The target is a putative orphan protein from Pseudoalteromonas tunicata.

Target sequence: MDRRTLLKKIVLFDKPEEAFCELGNFARLSKEDALLVDKNILCDVLTLYLNQQITDEDLKDWAAFVECNDEINCTLIEDFIFALANNEMIGGINSNSIVLMLTLCK

Starting nanobody, numbered sequentially along the chain: EVQLQASGGGFVQPGGSLRLSCAASGYTVSTHGMGWFRQAPGKEREFVSAISGGDSGGTYYADSVKGRFTISRDNSKNTVYLQMNSLRAEDTATYYCAPLSALWFLGGIERISYWGQGTQVTVSS

Structure prediction before any mutation:
């Protein structure tokens, strides 16, 4: 297990508390080694919401985490991240807005 | 609407035990996290314990209560419990339960938007 894999577990809601506790065992990632959070990961996370595995607040928290973390590169999806963090511009996080977002990220 | 009702507080001597209950409606404790927090007079509200959602949800404790308190849940009653053993005077506080987001561990207590009514625990000789 390495730090990039632990960060990916957090980003995908895969036992994220456990992964977070282990992060301190590894040196921080450099900019060149940052975890790329791309459309594939975004689609997986949006699907978790639509399957009711995470809530709208979880999605907003996720977006803030991905945007603010120096070890994460979200430049390929930054418009989606901004919309989730400021979700009044899409009429809130709900099934309709997230289905539309999922369609656009394919 | 989410409603959380904490209960089970009372007066107890040092070394005693109490079990707190947090009954939830509009919120499914089996799939979502739940936390216990406390506030003593004149102090800030502080984290006590948490249980993560899901079948293999982990349990977490503040250092000050580790080994003495045990969090658990009963999915059939949609209720979370805090078993408090070996109580001390410094455990005296109003205890609150609150819903936790999936990434609760990344933020502080200030991100919690809803607090149920608390239950008073008083540990005094």
């Amino acid at each position: 297990m390495d730090r990039r894999t632990l960060l990916k577990k957090i980003v995908l809601f895969d036992k994220p508390e456990e992964a977070f506790c282990e992060l301190g065992n590894f040196a921080r990632l450099s900019k060149e080694d940052a975890l790329l959070v791309d459309k594939n990961i975004l689609c997986d996370v949006l699907t978790l919401y639509l399957n009711q595995q995470i809530t709208d607040e979880d999605l907003k928290d996720w977006a803030a985490f991905v945007e603010c973390n120096d070890e994460i590169n979200c430049t390929l999806i930054e418009d989606f991240i901004f919309a989730l963090a400021n979700n009044e511009m899409i009429g809130g996080i709900n099934s309709n807005s997230i289905v539309l977002m999922l369609t656009l990220c394919k | 609407e989410v409603q959380l009702q904490a209960s089970g507080g009372g007066f107890v001597q040092p070394g005693g035990s109490l079990r707190l209950s947090c009954a939830a409606s509009g919120y499914t404790v089996s799939t979502h996290g739940m936390g216990w927090f406390r506030q003593a007079p004149g102090k800030e509200r502080e984290f006590v314990s948490a249980i993560s959602g899901g079948d293999s949800g982990g349990t977490y404790y503040a250092d000050s209560v580790k080994g003495r308190f045990t969090i658990s849940r009963d999915n059939s009653k949609n209720t979370v419990y805090l078993q408090m053993n070996s109580l001390r005077a410094e455990d005296t506080a109003t205890y609150y339960c609150a819903p936790l987001s999936a990434l609760w561990f990344l933020g502080g207590i200030e991100r919690i938007s809803y607090w149920g009514q608390g239950t008073q625990v008083t540990v005094s000789s």

All structures and binding effects described here are computed, not measured.

## Design 1

L103Y/L106F/R111L, all in the nanobody's CDR3 loop, lowers predicted affinity. Two leucines become aromatic and a positive charge is removed. Neither this variant nor the start docks convincingly, so contacts cannot explain the difference. The start remains the incumbent.

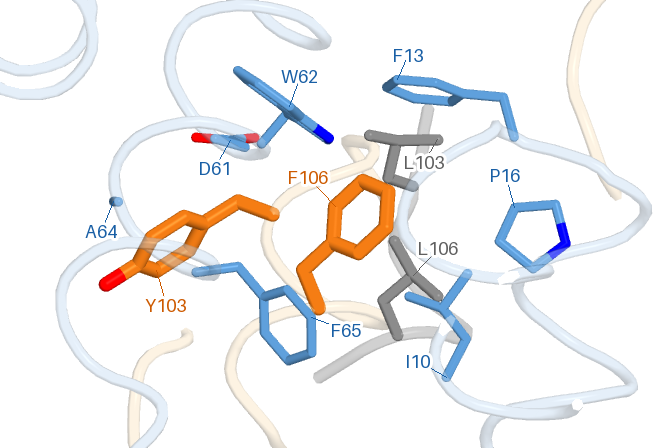
L103Y/L106F near target Phe13, Trp62 and Phe65, with old side chains gray and overlaid on the new pose, new ones orange and target residues blue. Only one of the repeated predictions is pictured each time, with dashes for its possible hydrogen bonds; only those that persist from model to model count as bonds in the text.

## Design 2

With L103F/L106F/R111Y, the modelled interaction is weaker than the start's. The same three positions are now all aromatic, but the added ring surface yields no reliable binding mode.

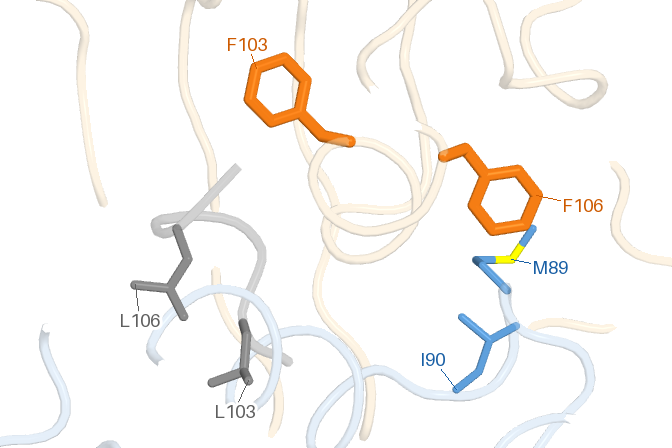
L103F/L106F near target Met89 and Ile90, with the old binder overlaid on the new pose.

## Design 3

S101N/F105Y gives lower predicted affinity. CDR3 gains an amide at 101 and a ring hydroxyl at 105, and the placement is too uncertain to assign either a partner.

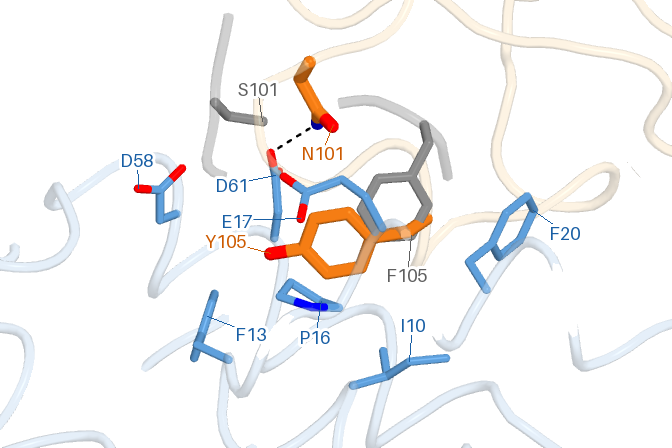
S101N/F105Y with target residues including Phe13, Glu17 and Phe20.

## Design 4

L103Q/R111G weakens the modelled interaction. Losing a hydrophobic side chain and loosening the loop with glycine could both be costly, though there is no dependable complex to check this against.

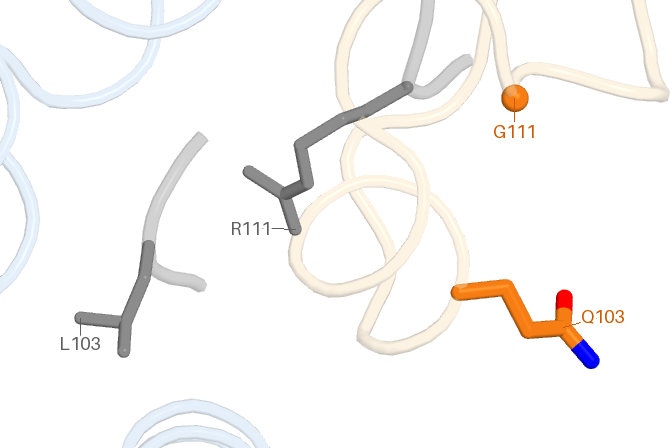
L103Q/R111G with the old binder overlaid on the new pose and no target residue near enough to draw.

## Design 5

Predicted affinity falls with S52Y/A102R/L103F. Larger side chains enter CDR2 at 52 and CDR3 at 102 and 103. The docking stays unresolved, and no single substitution can be blamed.

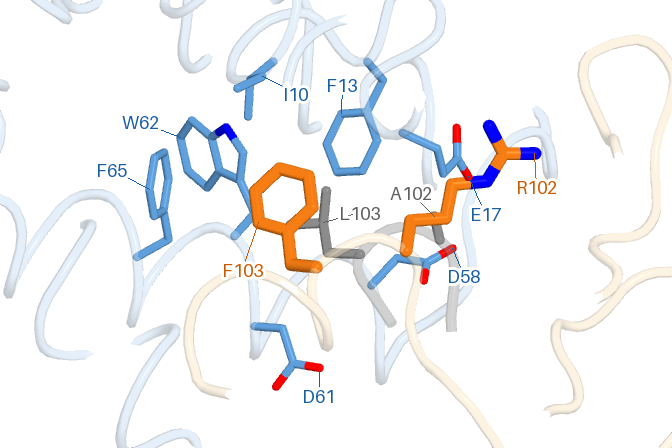
A102R/L103F with target residues including Phe13, Asp58 and Asp61.

## Design 6

S52E/R111H makes the modelled interaction weaker. Both substitutions shift the binder toward negative charge, but there are no trustworthy contacts to interpret. The start is still the incumbent.

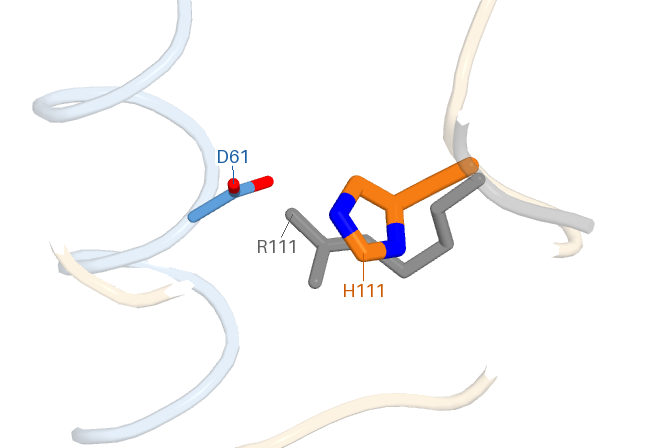
R111H with target Asp61.

## Design 7

S101E/A102R/I112V gives much higher predicted affinity, and the nanobody now adopts a well-defined pose. Binder Arg102 forms a salt bridge with target Asp58, which alanine could not do, while Glu101 and Val112 make no consistent target contact.

The salt bridge is a plausible anchor, but A102R also appears in design 5, which loses, so its surroundings probably matter. All three substitutions carry forward in the new incumbent.

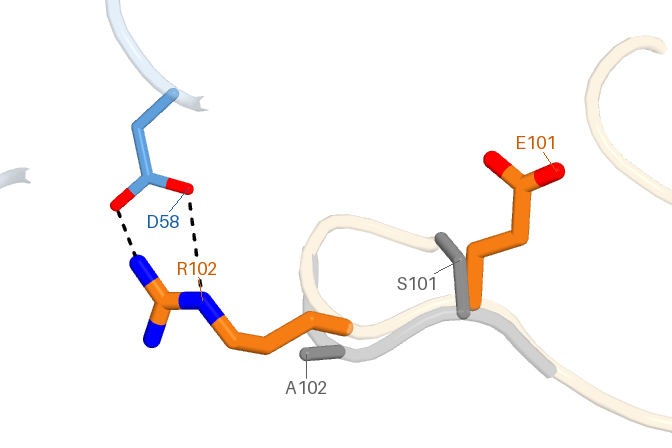
S101E/A102R with target Asp58, the old binder overlaid on the new pose.

## Design 8

Under L103N/G107L/G108S, the modelled interaction becomes much weaker than the new incumbent's. Before the change, binder Leu103 rests against target Phe13 and Asp58. Both glycines graze target Phe20, and Gly107 also brushes Phe65. Afterward the pose is unreliable, perhaps because the loop loses both hydrophobic contact and the backbone freedom of glycine.

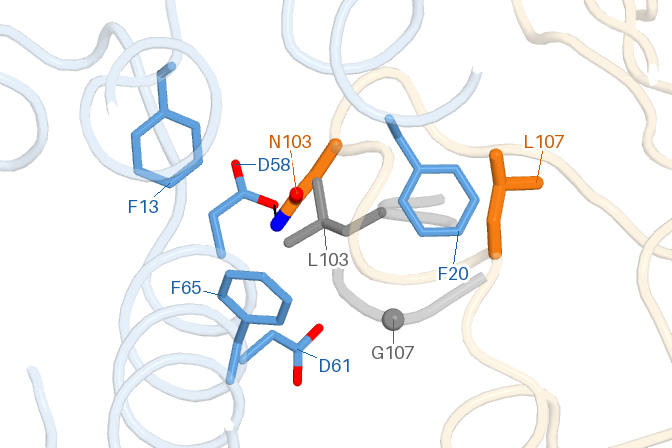
L103N/G107L with target Phe13, Phe20, Asp58, Asp61 and Phe65.

## Design 9

W104R/G108W sharply lowers predicted affinity. The incumbent's Trp104 lies against target Glu17 and Phe20, whereas the variant has no settled placement. Arginine could in principle pair with the glutamate, but it lacks the indole's broad nonpolar face. Tryptophan at binder position 108 may also crowd a spot where glycine only skims target Phe20.

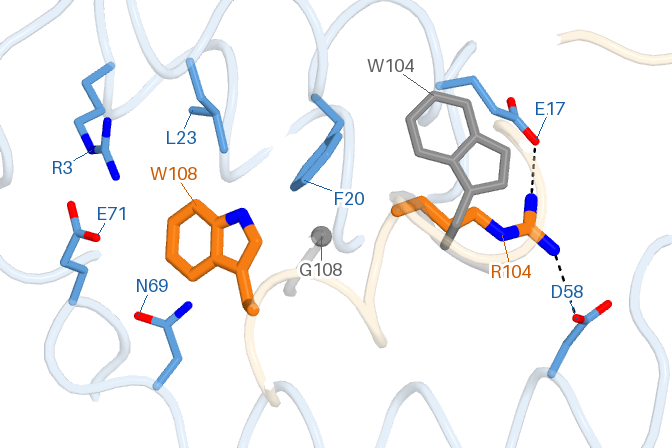
W104R/G108W with target residues including Glu17, Phe20 and Leu23.

## Design 10

Predicted affinity is lower for L103N/G107L/R111Y, although a defined pose survives. Binder Asn103 hydrogen-bonds to target Asp58 and Asp61, replacing leucine's packing against Phe13 and Asp58. Binder Leu107 only grazes target Phe20, and Leu106 gains contact with target Asp61. At 111, the salt bridge to target Asp61 gives way to a glancing contact with Ala64.

The new hydrogen bonds apparently do not repay the lost packing and charge pair. Design 8 shares two of these substitutions and falls further, suggesting that G108S is harder to accommodate than R111Y in this setting.

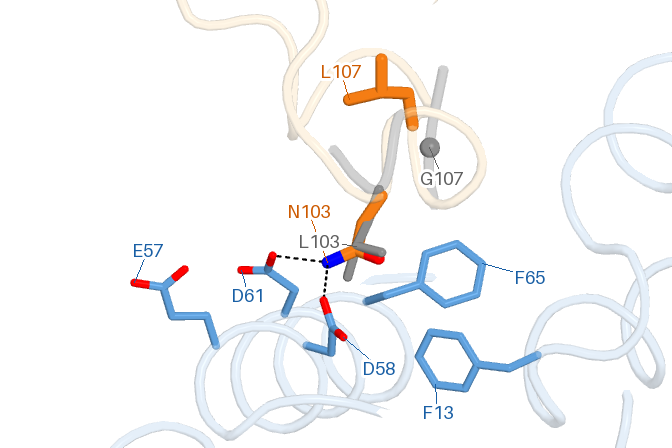
L103N/G107L with target residues including Phe13, Asp58 and Asp61.

## Design 11

F105R/R111Y greatly weakens the modelled interaction. The incumbent's Phe105 nestles among target Phe13, Pro16, Glu17 and Phe20, and its Arg111 pairs with target Asp61. The variant no longer docks reliably, plausibly because it puts a charge into a mostly nonpolar patch while removing a well-matched charge elsewhere.

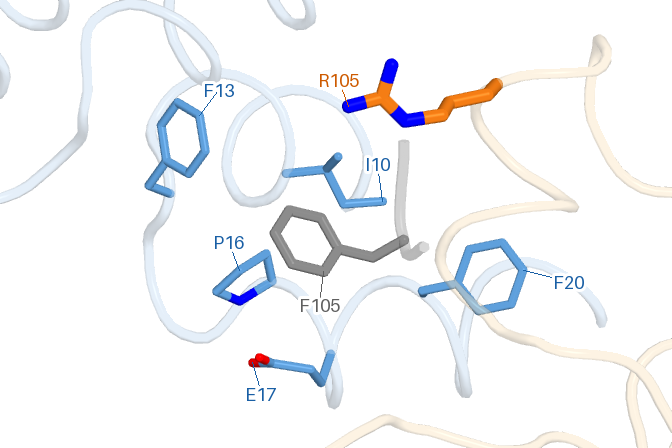
F105R overlaid on the earlier pose, among target Ile10, Phe13, Pro16, Glu17 and Phe20.

## Design 12

L103R/L106I brings a large drop in predicted affinity. In the incumbent, Leu103 meets target Phe13 and Asp58, and Leu106 leans on target Phe65. The variant's contacts are uncertain. Arginine may suit the aspartate but not the neighboring ring, and isoleucine branches closer to the backbone than leucine, which could alter the fit.

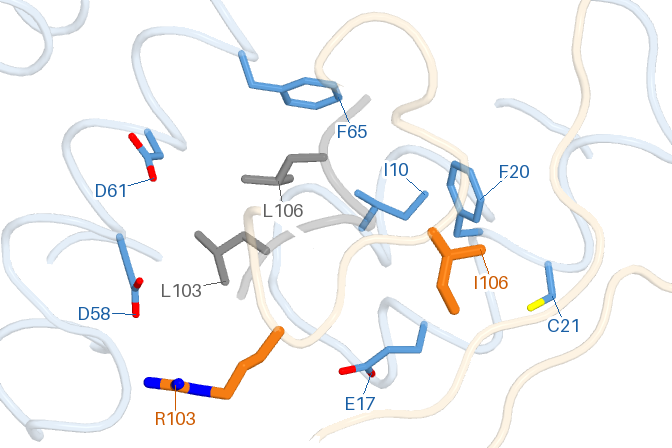
L103R/L106I overlaid on the earlier pose, with target residues including Asp58, Asp61 and Phe65.

## Design 13

The modelled interaction is far weaker with L103M/W104R/F105A. The three original binder residues together cover target Phe13, Pro16, Glu17, Phe20 and Asp58. Methionine stays hydrophobic, but both aromatic side chains disappear, a likely reason why no clear pose remains.

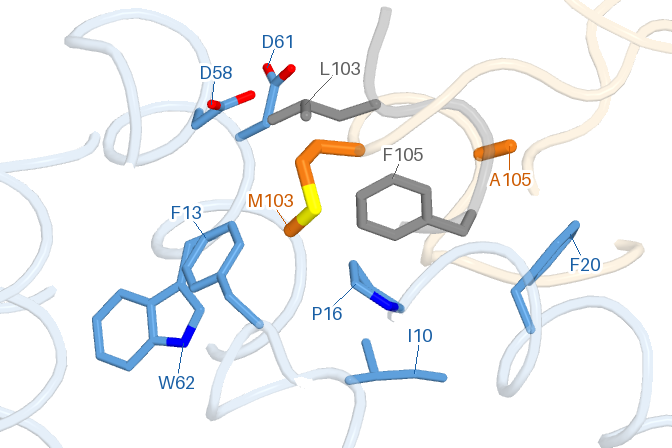
L103M/F105A with target residues including Phe13, Pro16, Phe20 and Asp58.

## Design 14

R102S/L106N leaves predicted affinity much lower. Serine cannot reproduce the salt bridge from binder Arg102 to target Asp58, and asparagine is a polar substitute for the leucine against target Phe65. Either loss could account for the now ill-defined docking.

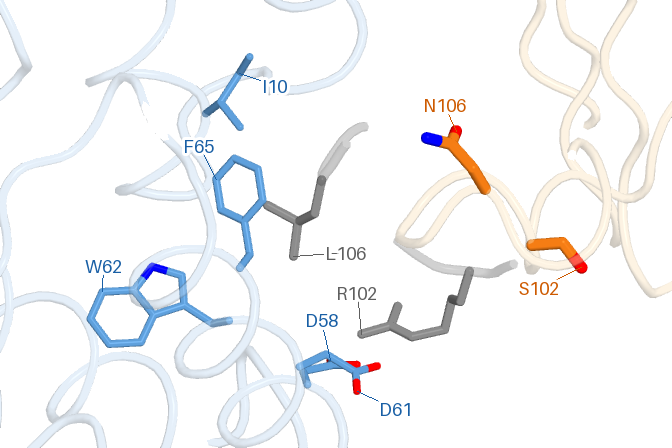
R102S/L106N overlaid on the earlier pose, with target residues including Asp58, Trp62 and Phe65.

## Design 15

With S52E/I109V, the modelled interaction gets stronger. The substituted residues' own contacts do not explain this. Neither isoleucine nor valine at 109 consistently touches the target, and Glu52 replaces a noncontacting serine with a negative charge close to target Glu17, normally an unfavorable arrangement.

The gains appear elsewhere. Binder framework residue Asp63 adds a backbone-to-backbone hydrogen bond with target Cys21 and contact with Glu22. Binder Arg102 now lies against target Glu57, while Leu103 loses contact with target Phe13. A small shift in seating may be responsible. Both substitutions carry forward, and this design becomes the incumbent.

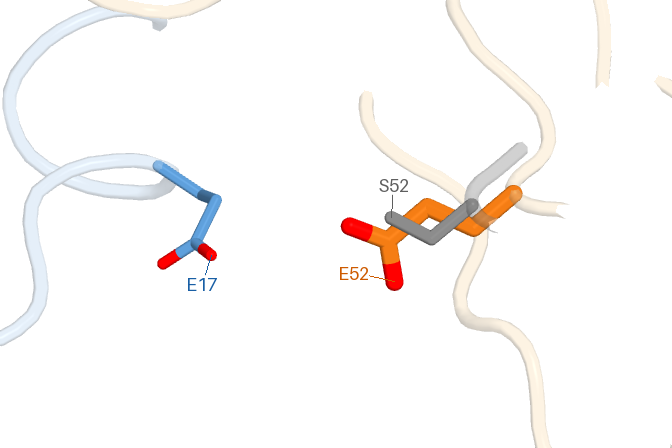
S52E with target Glu17.

## Design 16

R102F/F105Y/G108A cuts predicted affinity steeply. The incumbent's Arg102 forms salt bridges with target Glu57, Asp58 and Asp61, which phenylalanine cannot replace. Binder Tyr105 adds a hydroxyl to a ring seated in a mostly nonpolar patch, and Ala108 adds a methyl where glycine skims target Phe20. The variant has no dependable pose. The lost charge is a likely cause, though it is not tested alone.

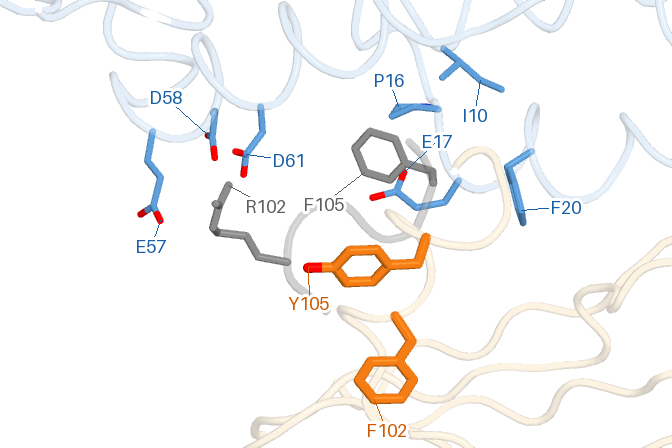
R102F/F105Y overlaid on the earlier pose, with target residues including Phe20, Glu57, Asp58 and Asp61.

## Design 17

L103I/F105M/L106I makes the modelled interaction much weaker, and the nanobody docks differently. Binder residue 103 leaves target Asp58 for Ile10, Glu17, Phe20 and Phe65, with a backbone hydrogen bond to Glu17. Binder Ile106 touches target Phe20 as well as Phe65, but Met105 retains none of phenylalanine's steady contacts. All three positions remain hydrophobic, so side-chain shape seems to matter too. The incumbent stands.

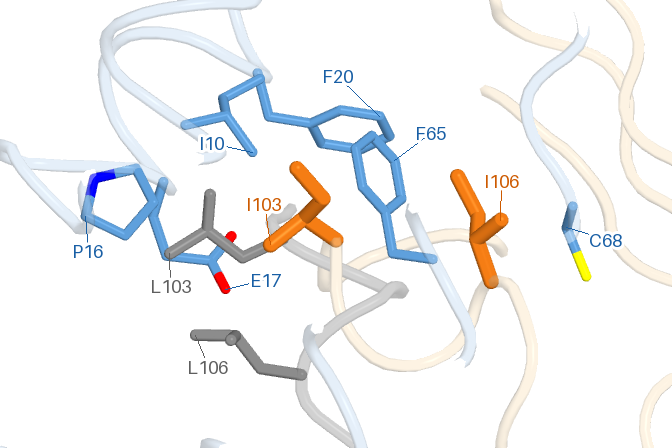
L103I/L106I near target Ile10, Glu17, Phe20 and Phe65, with the old binder overlaid on the new pose.

## Overall best

Design 15 is the best, with predicted affinity far above the start's. It carries S52E/S101E/A102R/I109V/I112V.

Final sequence: EVQLQASGGGFVQPGGSLRLSCAASGYTVSTHGMGWFRQAPGKEREFVSAIEGGDSGGTYYADSVKGRFTISRDNSKNTVYLQMNSLRAEDTATYYCAPLERLWFLGGVERVSYWGQGTQVTVSS

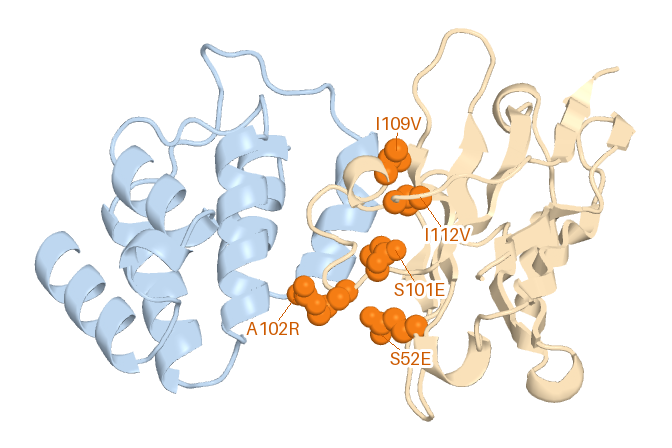
The final complex, with the target pale blue, the binder pale orange and the side chains of S52E/S101E/A102R/I109V/I112V as orange spheres.

## What this target wants

The predictions favor a CDR3 that combines positive charge with a shaped hydrophobic surface. Binder Arg102 meets the target's acidic Glu57, Asp58 and Asp61, and Arg111 also pairs with Asp61. Between the arginines, binder Trp104 covers target Glu17 and Phe20, and Phe105 contacts those residues plus Phe13 and Pro16. Binder Leu103 and Leu106 rest against target Asp58 and Phe65, respectively.

The nanobody framework extends the modelled interface. Its Glu44 forms a salt bridge with target Arg28, its Phe47 lies against Phe20 and Cys21, its Tyr60 meets Glu17, and its Asp63 hydrogen-bonds to Cys21 and Asn25.

The predictions disfavor removing the two arginines, placing charged or polar side chains at binder positions 103 to 106, reshaping that stretch with other hydrophobic residues, and enlarging Gly107 or Gly108. Because every design changes several residues together, these preferences are inferred from combinations and remain untested one position at a time.